Researcher: The target is a bacterial aromatic ring hydroxylase: MIHESTVLDALMDVIDPELGINIVDLGLIYGIEIDEEGDDRGISIQFTLTYPGCPVGDLIQSEIVRVVTEATGLPVGATIIWNPPWNMERMSEAARLELGYPI

The starting antibody Fv, numbered sequentially along its heavy (H:) and light (L:) chains, is: VH: QVQLQQSGPEDVKPGASVKISCKASGYSITSGLIFWNWVKQSPGKGLEWLAHINADGNKKYNPSLKSRATLTVDKSSSTVYLELRSLTSEDSSVYYCARKNLLRGRGGLDYWGQGTTVTVSS VL: DIVMTQTPSSLPVSLGDQASISCRSSQSLLVKPGLNHLEWYLQKPGQSPKLLIYKASNRESGVPDRFSGSGSGTDFTLKISRVEAEDLGIYYCFQGLKVPLTFGAGTKLELK

Structure prediction before any mutation:
Amino acid sequence: MIHESTVLDALMDVIDPELGINIVDLGLIYGIEIDEEGDDRGISIQFTLTYPGCPVGDLIQSEIVRVVTEATGLPVGATIIWNPPWNMERMSEAARLELGYPI
Amino acid sequence: QVQLQQSGPEDVKPGASVKISCKASGYSITSGLIFWNWVKQSPGKGLEWLAHINADGNKKYNPSLKSRATLTVDKSSSTVYLELRSLTSEDSSVYYCARKNLLRGRGGLDYWGQGTTVTVSS
Amino acid sequence: DIVMTQTPSSLPVSLGDQASISCRSSQSLLVKPGLNHLEWYLQKPGQSPKLLIYKASNRESGVPDRFSGSGSGTDFTLKISRVEAEDLGIYYCFQGLKVPLTFGAGTKLELK
């Protein structure tokens, strides 16, 4: 039985190279769906980027698939979602402080 | 080559309101990781940070404004506005807009407007 | 509010001198090892302020290497190794950590 926390821990290894912060603390993960039964076993990750046209989107997508596959041994798909748009209020407080968004 | 162009000087009476603009050229206001700041400088005094806003409308104010200020952003014209209400002679100052870019490990107010002089006199 | 205390308020120099300006904050500006939200600005007469140093020690693009920033936590220093005429003006430190963001009172670098 795979817990969502196992997937989240793996996703913390994915770093946005423009910001130097992991994608979980950036609030880029919108959804995690784990299906361990049936013909369609796998994990679906819904994520976003800090703005449309971000040049590192393909890299982030491929890293999501890599780290979650390594952590779970299941097939992984990652889908970009643009609605709702990302907002920096989705970031953890620690990430906002490190980035230079004042408290 | 980002340039910040501010609106012209304002001469107003006590109790009036003023709305100062800051237009960015050479850069589109689309990222929530770029903050537009306002800084006040009174004659013979130092610099005072007033407020900031990003393209998503996230904003913070210096409490010294006592709720007399409103920041807005118009993304379509790449223009940021500062409205100051209930002006007194203490509001007579030069007002600067300045940009802070958080992308790529940056920091600091890297581009500044030319300043807008506000004079409040009876 | 985080109070930024600059010393000295006025620093008379001869061209070619070393100059050192101190900035002390009333609260720590350290976020994690090596990361302090402290900046230095120069304002020349009749001009807008210009960014010199961000994150305590990083020179902004186009700033000569005779400028250096150092320090951490509550104590910060800006040094100019050989003062040139273009360096004269008022220097401000600034904390970007906590609202209201605050400047120091300034240090006037001027000829003797």

Every structure and binding outcome here is computed rather than measured.

Researcher: Is L:Val31→Asn, in CDR-L1, a good idea or a bad idea for binding?

Modeller: A bad idea; predicted binding drops. Valine rests against target Leu97, whereas asparagine hydrogen-bonds to its backbone. Elsewhere, H:Leu103 reaches target Leu19 and H:Arg104 loses its salt bridge to target Glu18. The new bond may not repay the lost nonpolar contact. The starting design remains the parent.

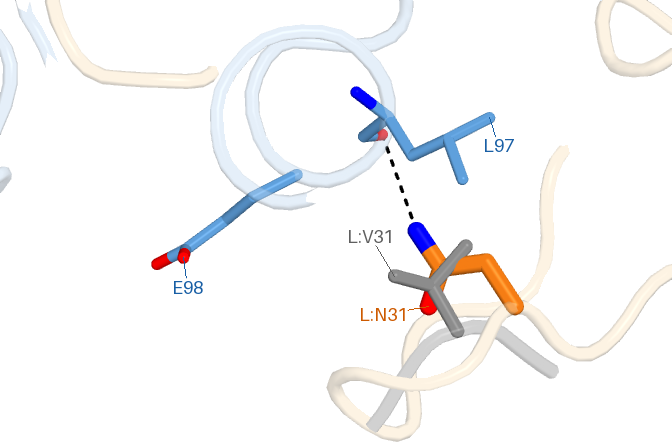
L:Val31→Asn beside target Leu97 and Glu98, with the old side chain gray, the new one orange and target residues blue. These views use one predicted model apiece and draw its polar contacts as dashes; some don't hold up in repeat predictions, and the text doesn't count them.

Researcher: Is H:Phe35→Tyr + L:Val31→His + L:Lys32→Arg expected to enhance or reduce affinity?

Modeller: It is expected to reduce it, so the parent stays. Tyrosine keeps phenylalanine's contacts with target Met88 and Tyr101, arginine keeps lysine's salt bridge to target Glu98, and histidine touches Glu98 as well as Leu97. These contacts don't explain the decline.

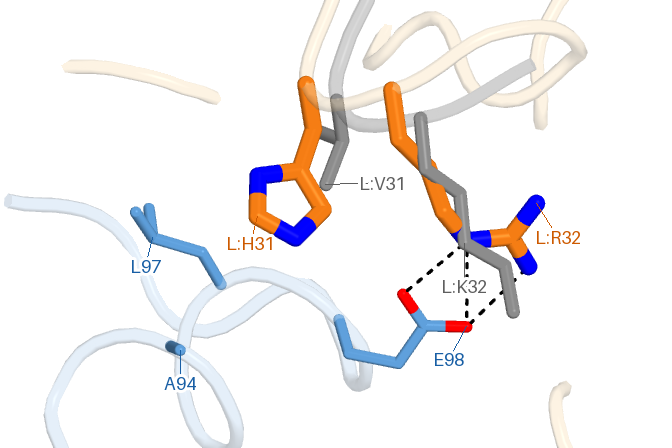
L:Val31→His and L:Lys32→Arg near target Ala94, Leu97 and Glu98.

Researcher: Does L:Leu97→Tyr, in CDR-L3, make binding stronger or weaker?

Modeller: Neither; it is predicted to be about equal and isn't kept. The backbone hydrogen bond to target Ile103 survives, and the ring adds contact with target Leu97 and Ile103. The H:Arg104 salt bridge disappears, possibly offsetting that gain.

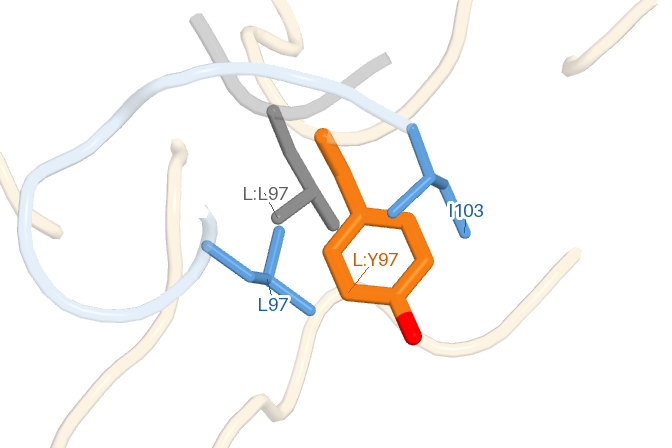
L:Leu97→Tyr with target Leu97 and Ile103.

Researcher: Would you classify H:Leu33→Ala + H:Gly105→Gln + L:Val31→Arg as enhancing, neutral or detrimental?

Modeller: Strongly detrimental in the prediction, with no reliable binding arrangement. In the parent, which stays, H:Leu33 of CDR-H1 nestles against target Leu19, Thr50 and Trp86. Alanine is probably too short for that largely hydrophobic patch. However, bulkier residues also replace H:Gly105 near target Glu18 and L:Val31 against target Leu97, so the cause is uncertain.

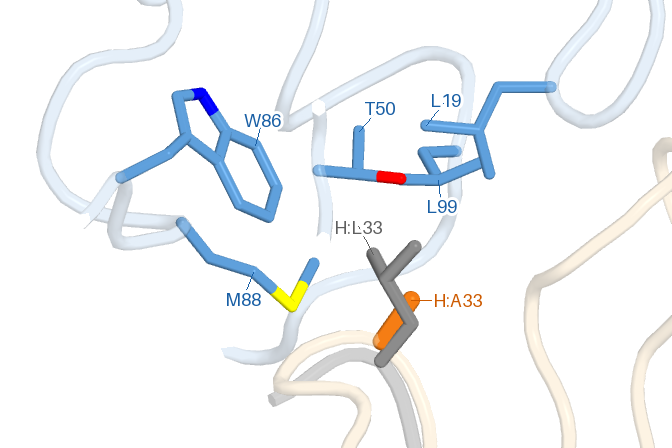
H:Leu33→Ala among target Leu19, Thr50, Trp86, Met88 and Leu99.

Researcher: Is H:Leu103→Gly, in CDR-H3, good or bad for binding?

Modeller: Good, as modelled, and it becomes the parent. Both residues only graze target Glu18 and Leu19, but neighbouring H:Leu102 now reaches target Tyr101. Glycine's flexibility may let the loop settle better. The H:Arg104 salt bridge is lost here too, so it appears dispensable.

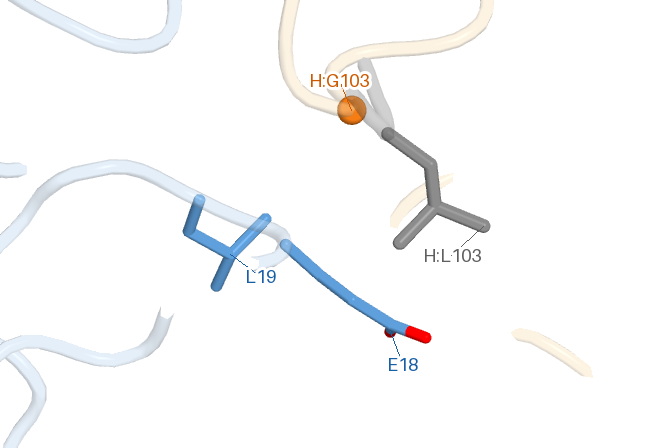
H:Leu103→Gly near target Glu18 and Leu19.

Researcher: What is the effect of H:Leu33→Ile + H:Arg104→Glu + L:Leu97→Gln?

Modeller: Neutral, by prediction, so the parent stands. Isoleucine still meets target Leu19 and Trp86. Glutamate gives up arginine's hydrogen bond to target Pro17 and its packing against Glu18 and Leu19, but retains the backbone bond to Glu18. Glutamine keeps the backbone bond to target Ile103 and touches target Leu97, while L:Lys98 leaves Ile103. Bonds between backbones need no particular side chain, which may explain the tolerance.

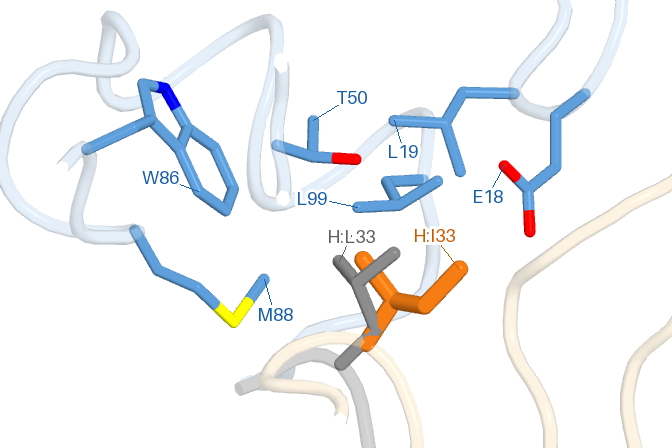
H:Leu33→Ile with target Glu18, Leu19, Thr50, Trp86, Met88 and Leu99.

Researcher: How about H:Leu102→Val + L:Gly96→Pro + L:Leu97→Tyr, across both CDR3 loops: good idea or bad?

Modeller: A good idea; predicted affinity rises, and this is the new parent. Leucine touches target Met88, Leu99, Gly100 and Tyr101, while the smaller valine meets only Tyr101. H:Leu33 gains a backbone hydrogen bond to Tyr101 as H:Lys60 leaves it. Proline makes little contact but may stiffen CDR-L3, and tyrosine again lies against target Leu97 and Ile103. Tyrosine alone is neutral in the starting design, and no substitution here can take sole credit.

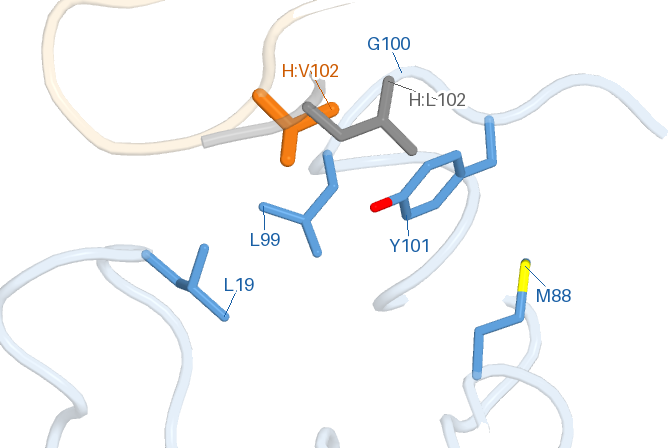
H:Leu102→Val with target Leu19, Met88, Leu99, Gly100 and Tyr101.

Researcher: On this parent, should L:Val31→Asn enhance or reduce affinity?

Modeller: It is expected to reduce it sharply, and is dropped. Asparagine again trades packing for a hydrogen bond to target Leu97's backbone. L:Pro33 gains contact with that leucine, but L:His37 loses its bond to it, L:Tyr97 no longer touches it, and L:Lys32 loses its salt bridge to target Glu98. The surrounding network seems to be disturbed.

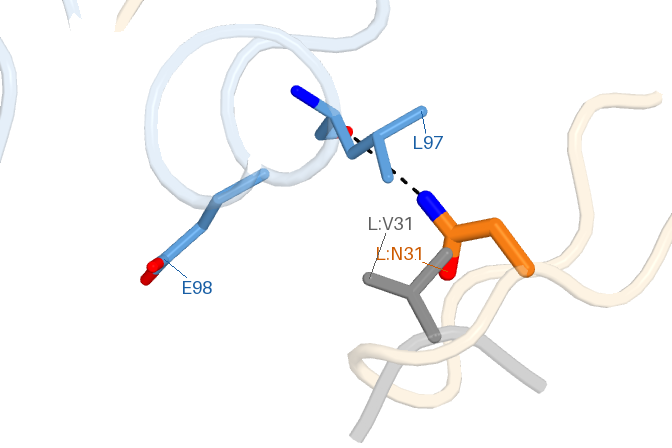
L:Val31→Asn next to target Leu97 and Glu98.

Researcher: Stronger or weaker with H:Ser31→Thr, in CDR-H1?

Modeller: About equal in the model, so the parent is unchanged. Serine has no steady contact, while threonine, with its extra methyl group, touches target Tyr51. That alone seems to add little.

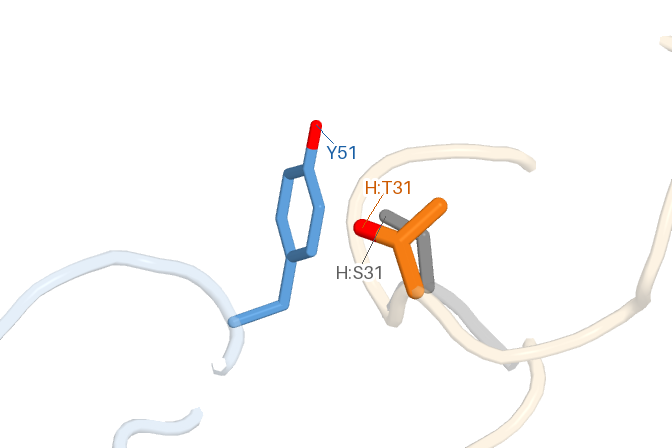
H:Ser31→Thr beside target Tyr51.

Researcher: How do you classify H:Phe35→Tyr + L:Lys32→Glu + L:Val99→Leu?

Modeller: Predicted to be very detrimental, and not kept. The antibody binds in a different pose. Position H:35 moves from target Met88 and Tyr101 to Val56, L:32 from Glu98 to Leu19 and Tyr101, and L:99 from Pro102 and Ile103 to Gly53 and Pro55. Repulsion between the new glutamate and target Glu98 could contribute, though this trial doesn't isolate it.

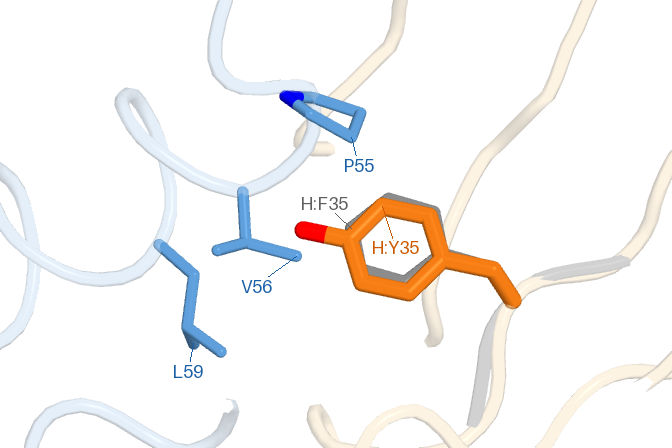
H:Phe35→Tyr with target Pro55, Val56 and Leu59, the old binder laid onto the new pose.

Researcher: Good or bad: H:Phe35→Thr + H:Asn54→Ile + L:Tyr97→Phe?

Modeller: Bad for predicted binding; the parent stays. Threonine keeps target Tyr101 but misses Met88, and the new phenylalanine loses side-chain contact with target Ile103. In CDR-H2, isoleucine and H:Asp56 engage target Asn87, and H:His52 reaches Tyr101. However, H:Leu33 loses target Thr50 and its bond to Tyr101, and H:Val102 loses Tyr101 too. Those peripheral gains apparently cannot make up for a looser centre.

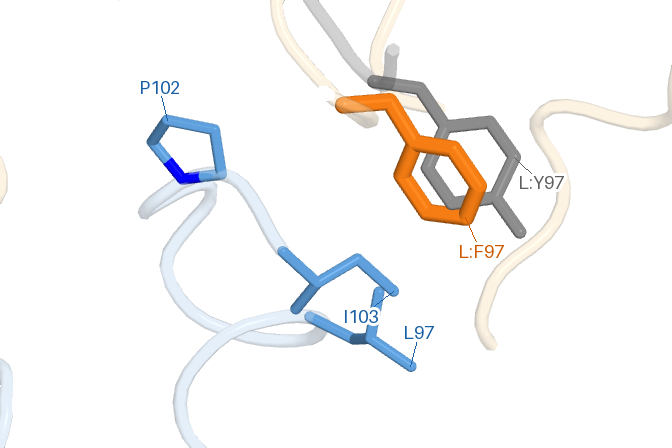
L:Tyr97→Phe with target Leu97, Pro102 and Ile103.

Researcher: What is the effect of H:His52→Met + H:Arg104→Lys + L:Leu35→Lys?

Modeller: Strongly negative in the prediction, so none carries forward. Methionine adds target Tyr101 to histidine's Pro102 contact, and H:Asn58 and H:Lys60 also reach Tyr101. L:Lys35 replaces packing against target Glu98 with a salt bridge. But H:Lys104 loses target Gly20, L:His37 loses Gly100, and H:Val102's contact and H:Leu33's bond with Tyr101 both vanish. An added charge pair evidently guarantees nothing.

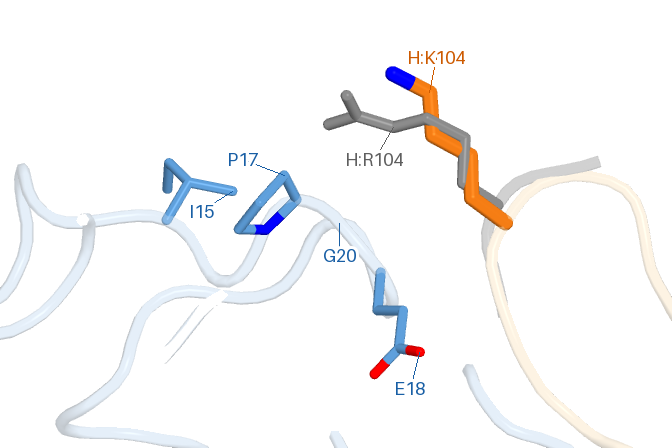
H:Arg104→Lys near target Ile15, Pro17, Glu18 and Gly20.

Researcher: Is L:Leu35→Ile + L:His37→Leu + L:Lys98→Asn a good idea?

Modeller: A bad one; modelled binding falls steeply, and the parent remains. Isoleucine still touches target Glu98. Leucine lies against target Leu97 but lacks histidine's bond to that backbone and its contact with Gly100, which H:Lys100 now touches. Asparagine, shorter than lysine, scarcely reaches target Ile103. These losses may add up.

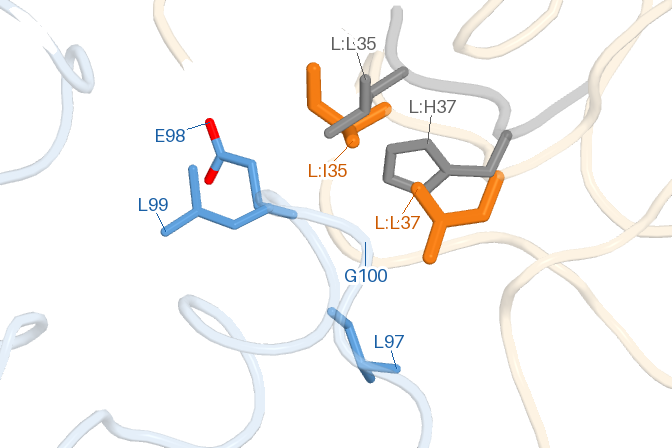
L:His37→Leu and L:Leu35→Ile along target Leu97, Glu98, Leu99 and Gly100.

Researcher: Is H:Ile34→Leu, in CDR-H1, expected to be enhancing or reducing?

Modeller: Expected to be neither, and it isn't kept. Both are similar hydrophobic residues without steady target contact, so little change makes sense.

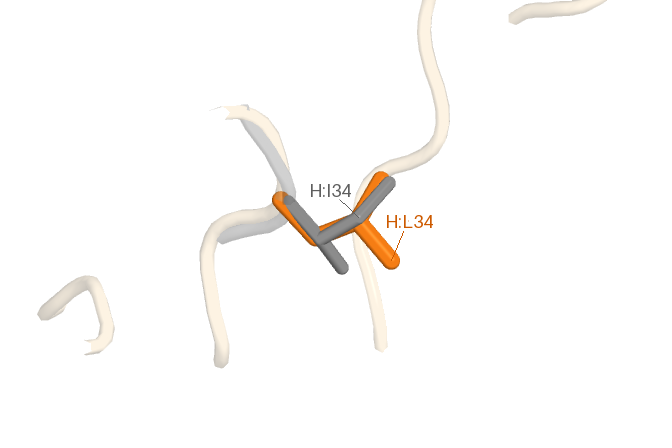
H:Ile34→Leu, with no target residue close enough to draw.

Researcher: Stronger or weaker for H:Ser31→Thr + L:Val31→Asn + L:His37→Leu?

Modeller: Stronger, as predicted, making this the parent. Threonine touches target Tyr51 and now also hydrogen-bonds to the backbone of Thr50, while H:Asp56 engages target Asn87 and the backbone of Met88. Leucine keeps histidine's contact with target Gly100 and gives up its bond to target Leu97's backbone, but asparagine supplies one. L:Lys32 trades its salt bridge for contact with that leucine, while L:Tyr97 loses it and L:Val99 loses target Pro102.

Alone, the threonine is neutral and the asparagine harmful. Perhaps asparagine fits once histidine no longer competes for the same backbone, but that pair is never tested by itself.

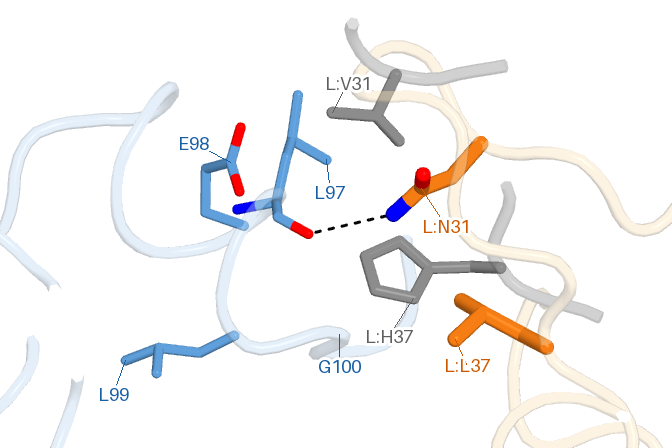
L:His37→Leu and L:Val31→Asn along target Leu97, Glu98, Leu99 and Gly100.

Researcher: Enhancing, neutral or detrimental: H:Leu33→Gly + H:Phe35→Leu + L:Lys98→His?

Modeller: Severely detrimental by prediction, with no dependable pose, so the parent holds. There, H:Leu33 contacts target Leu19, Thr50, Trp86 and Met91, H:Phe35 contacts Met88 and Tyr101, and L:Lys98 contacts Ile103. Shrinking both heavy-chain residues plausibly hollows out the hydrophobic centre. This echoes the alanine trial, though both involve other substitutions.

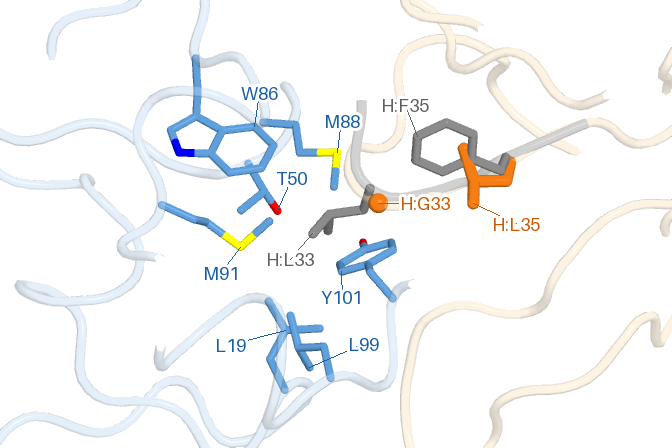
H:Leu33→Gly and H:Phe35→Leu, laid onto the earlier design's pose, with target Leu19, Thr50, Trp86, Met88, Met91, Leu99 and Tyr101.

Researcher: Good or bad for binding: H:Leu33→Ile + H:Val102→Met + L:Tyr97→Phe?

Modeller: Bad, according to the model, and not kept. Isoleucine retains target Leu19 and Trp86 but loses Thr50, Met91 and the bond to Tyr101. Methionine adds target Leu99 and Gly100, and phenylalanine preserves tyrosine's hold on Ile103. H:Lys60 and H:Arg104 gain contacts, while H:Asp56 loses its bond to target Met88 and L:Leu35 leaves Glu98. Isoleucine appears in an earlier neutral combination, so it may matter only now that leucine does more.

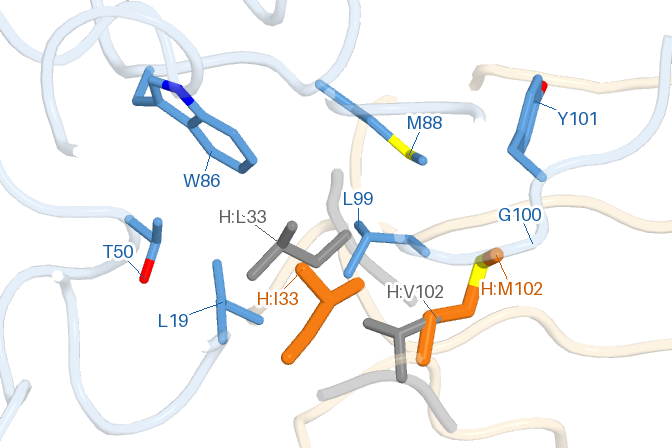
H:Leu33→Ile and H:Val102→Met among target Leu19, Thr50, Trp86, Met88, Leu99, Gly100 and Tyr101.

Researcher: Which design comes out best overall?

Modeller: The current parent, carrying H:Ser31→Thr + H:Leu102→Val + H:Leu103→Gly + L:Val31→Asn + L:His37→Leu + L:Gly96→Pro + L:Leu97→Tyr. It is predicted to bind far better than the start, with a confidently modelled interface.

Its sequence is: VH: QVQLQQSGPEDVKPGASVKISCKASGYSITTGLIFWNWVKQSPGKGLEWLAHINADGNKKYNPSLKSRATLTVDKSSSTVYLELRSLTSEDSSVYYCARKNVGRGRGGLDYWGQGTTVTVSS VL: DIVMTQTPSSLPVSLGDQASISCRSSQSLLNKPGLNLLEWYLQKPGQSPKLLIYKASNRESGVPDRFSGSGSGTDFTLKISRVEAEDLGIYYCFQPYKVPLTFGAGTKLELK

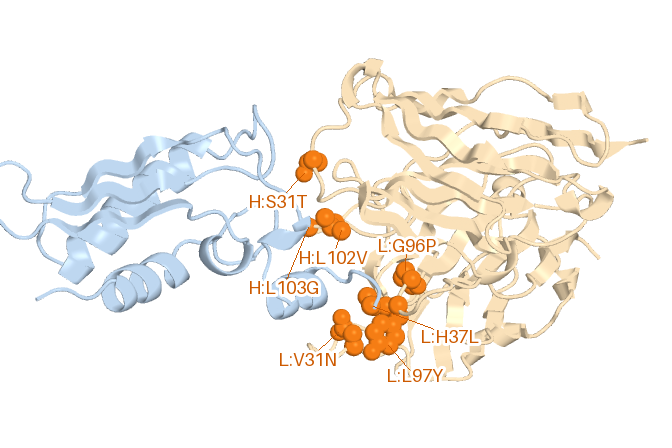
The whole final complex, with the target pale blue, the binder pale orange and side chains that differ from the start as orange spheres.

Researcher: What does this target want from a binder?

Modeller: The predictions favor a hydrophobic centre: leucine at H:33 against target Leu19, Thr50, Trp86 and Met91, phenylalanine at H:35 against Met88 and Tyr101, and compact valine at H:102 against Tyr101. Glycine suits H:103. Around that centre they favor hydrogen bonds to the target's backbone, from H:31 to Thr50, H:33 to Tyr101, H:56 to Met88, H:104 to Glu18, L:31 to Leu97, and L:97 and L:99 to Ile103. Side chains at H:104 and L:97 seem more adaptable, whereas asparagine at L:31 is favored only together with L:Leu37 and H:Thr31.

They disfavor combinations that shrink H:33 or H:35, or put glutamate at L:32 near target Glu98, although none of those substitutions is tested alone. They also give little reason to chase salt bridges, since the best design keeps neither of those it starts with.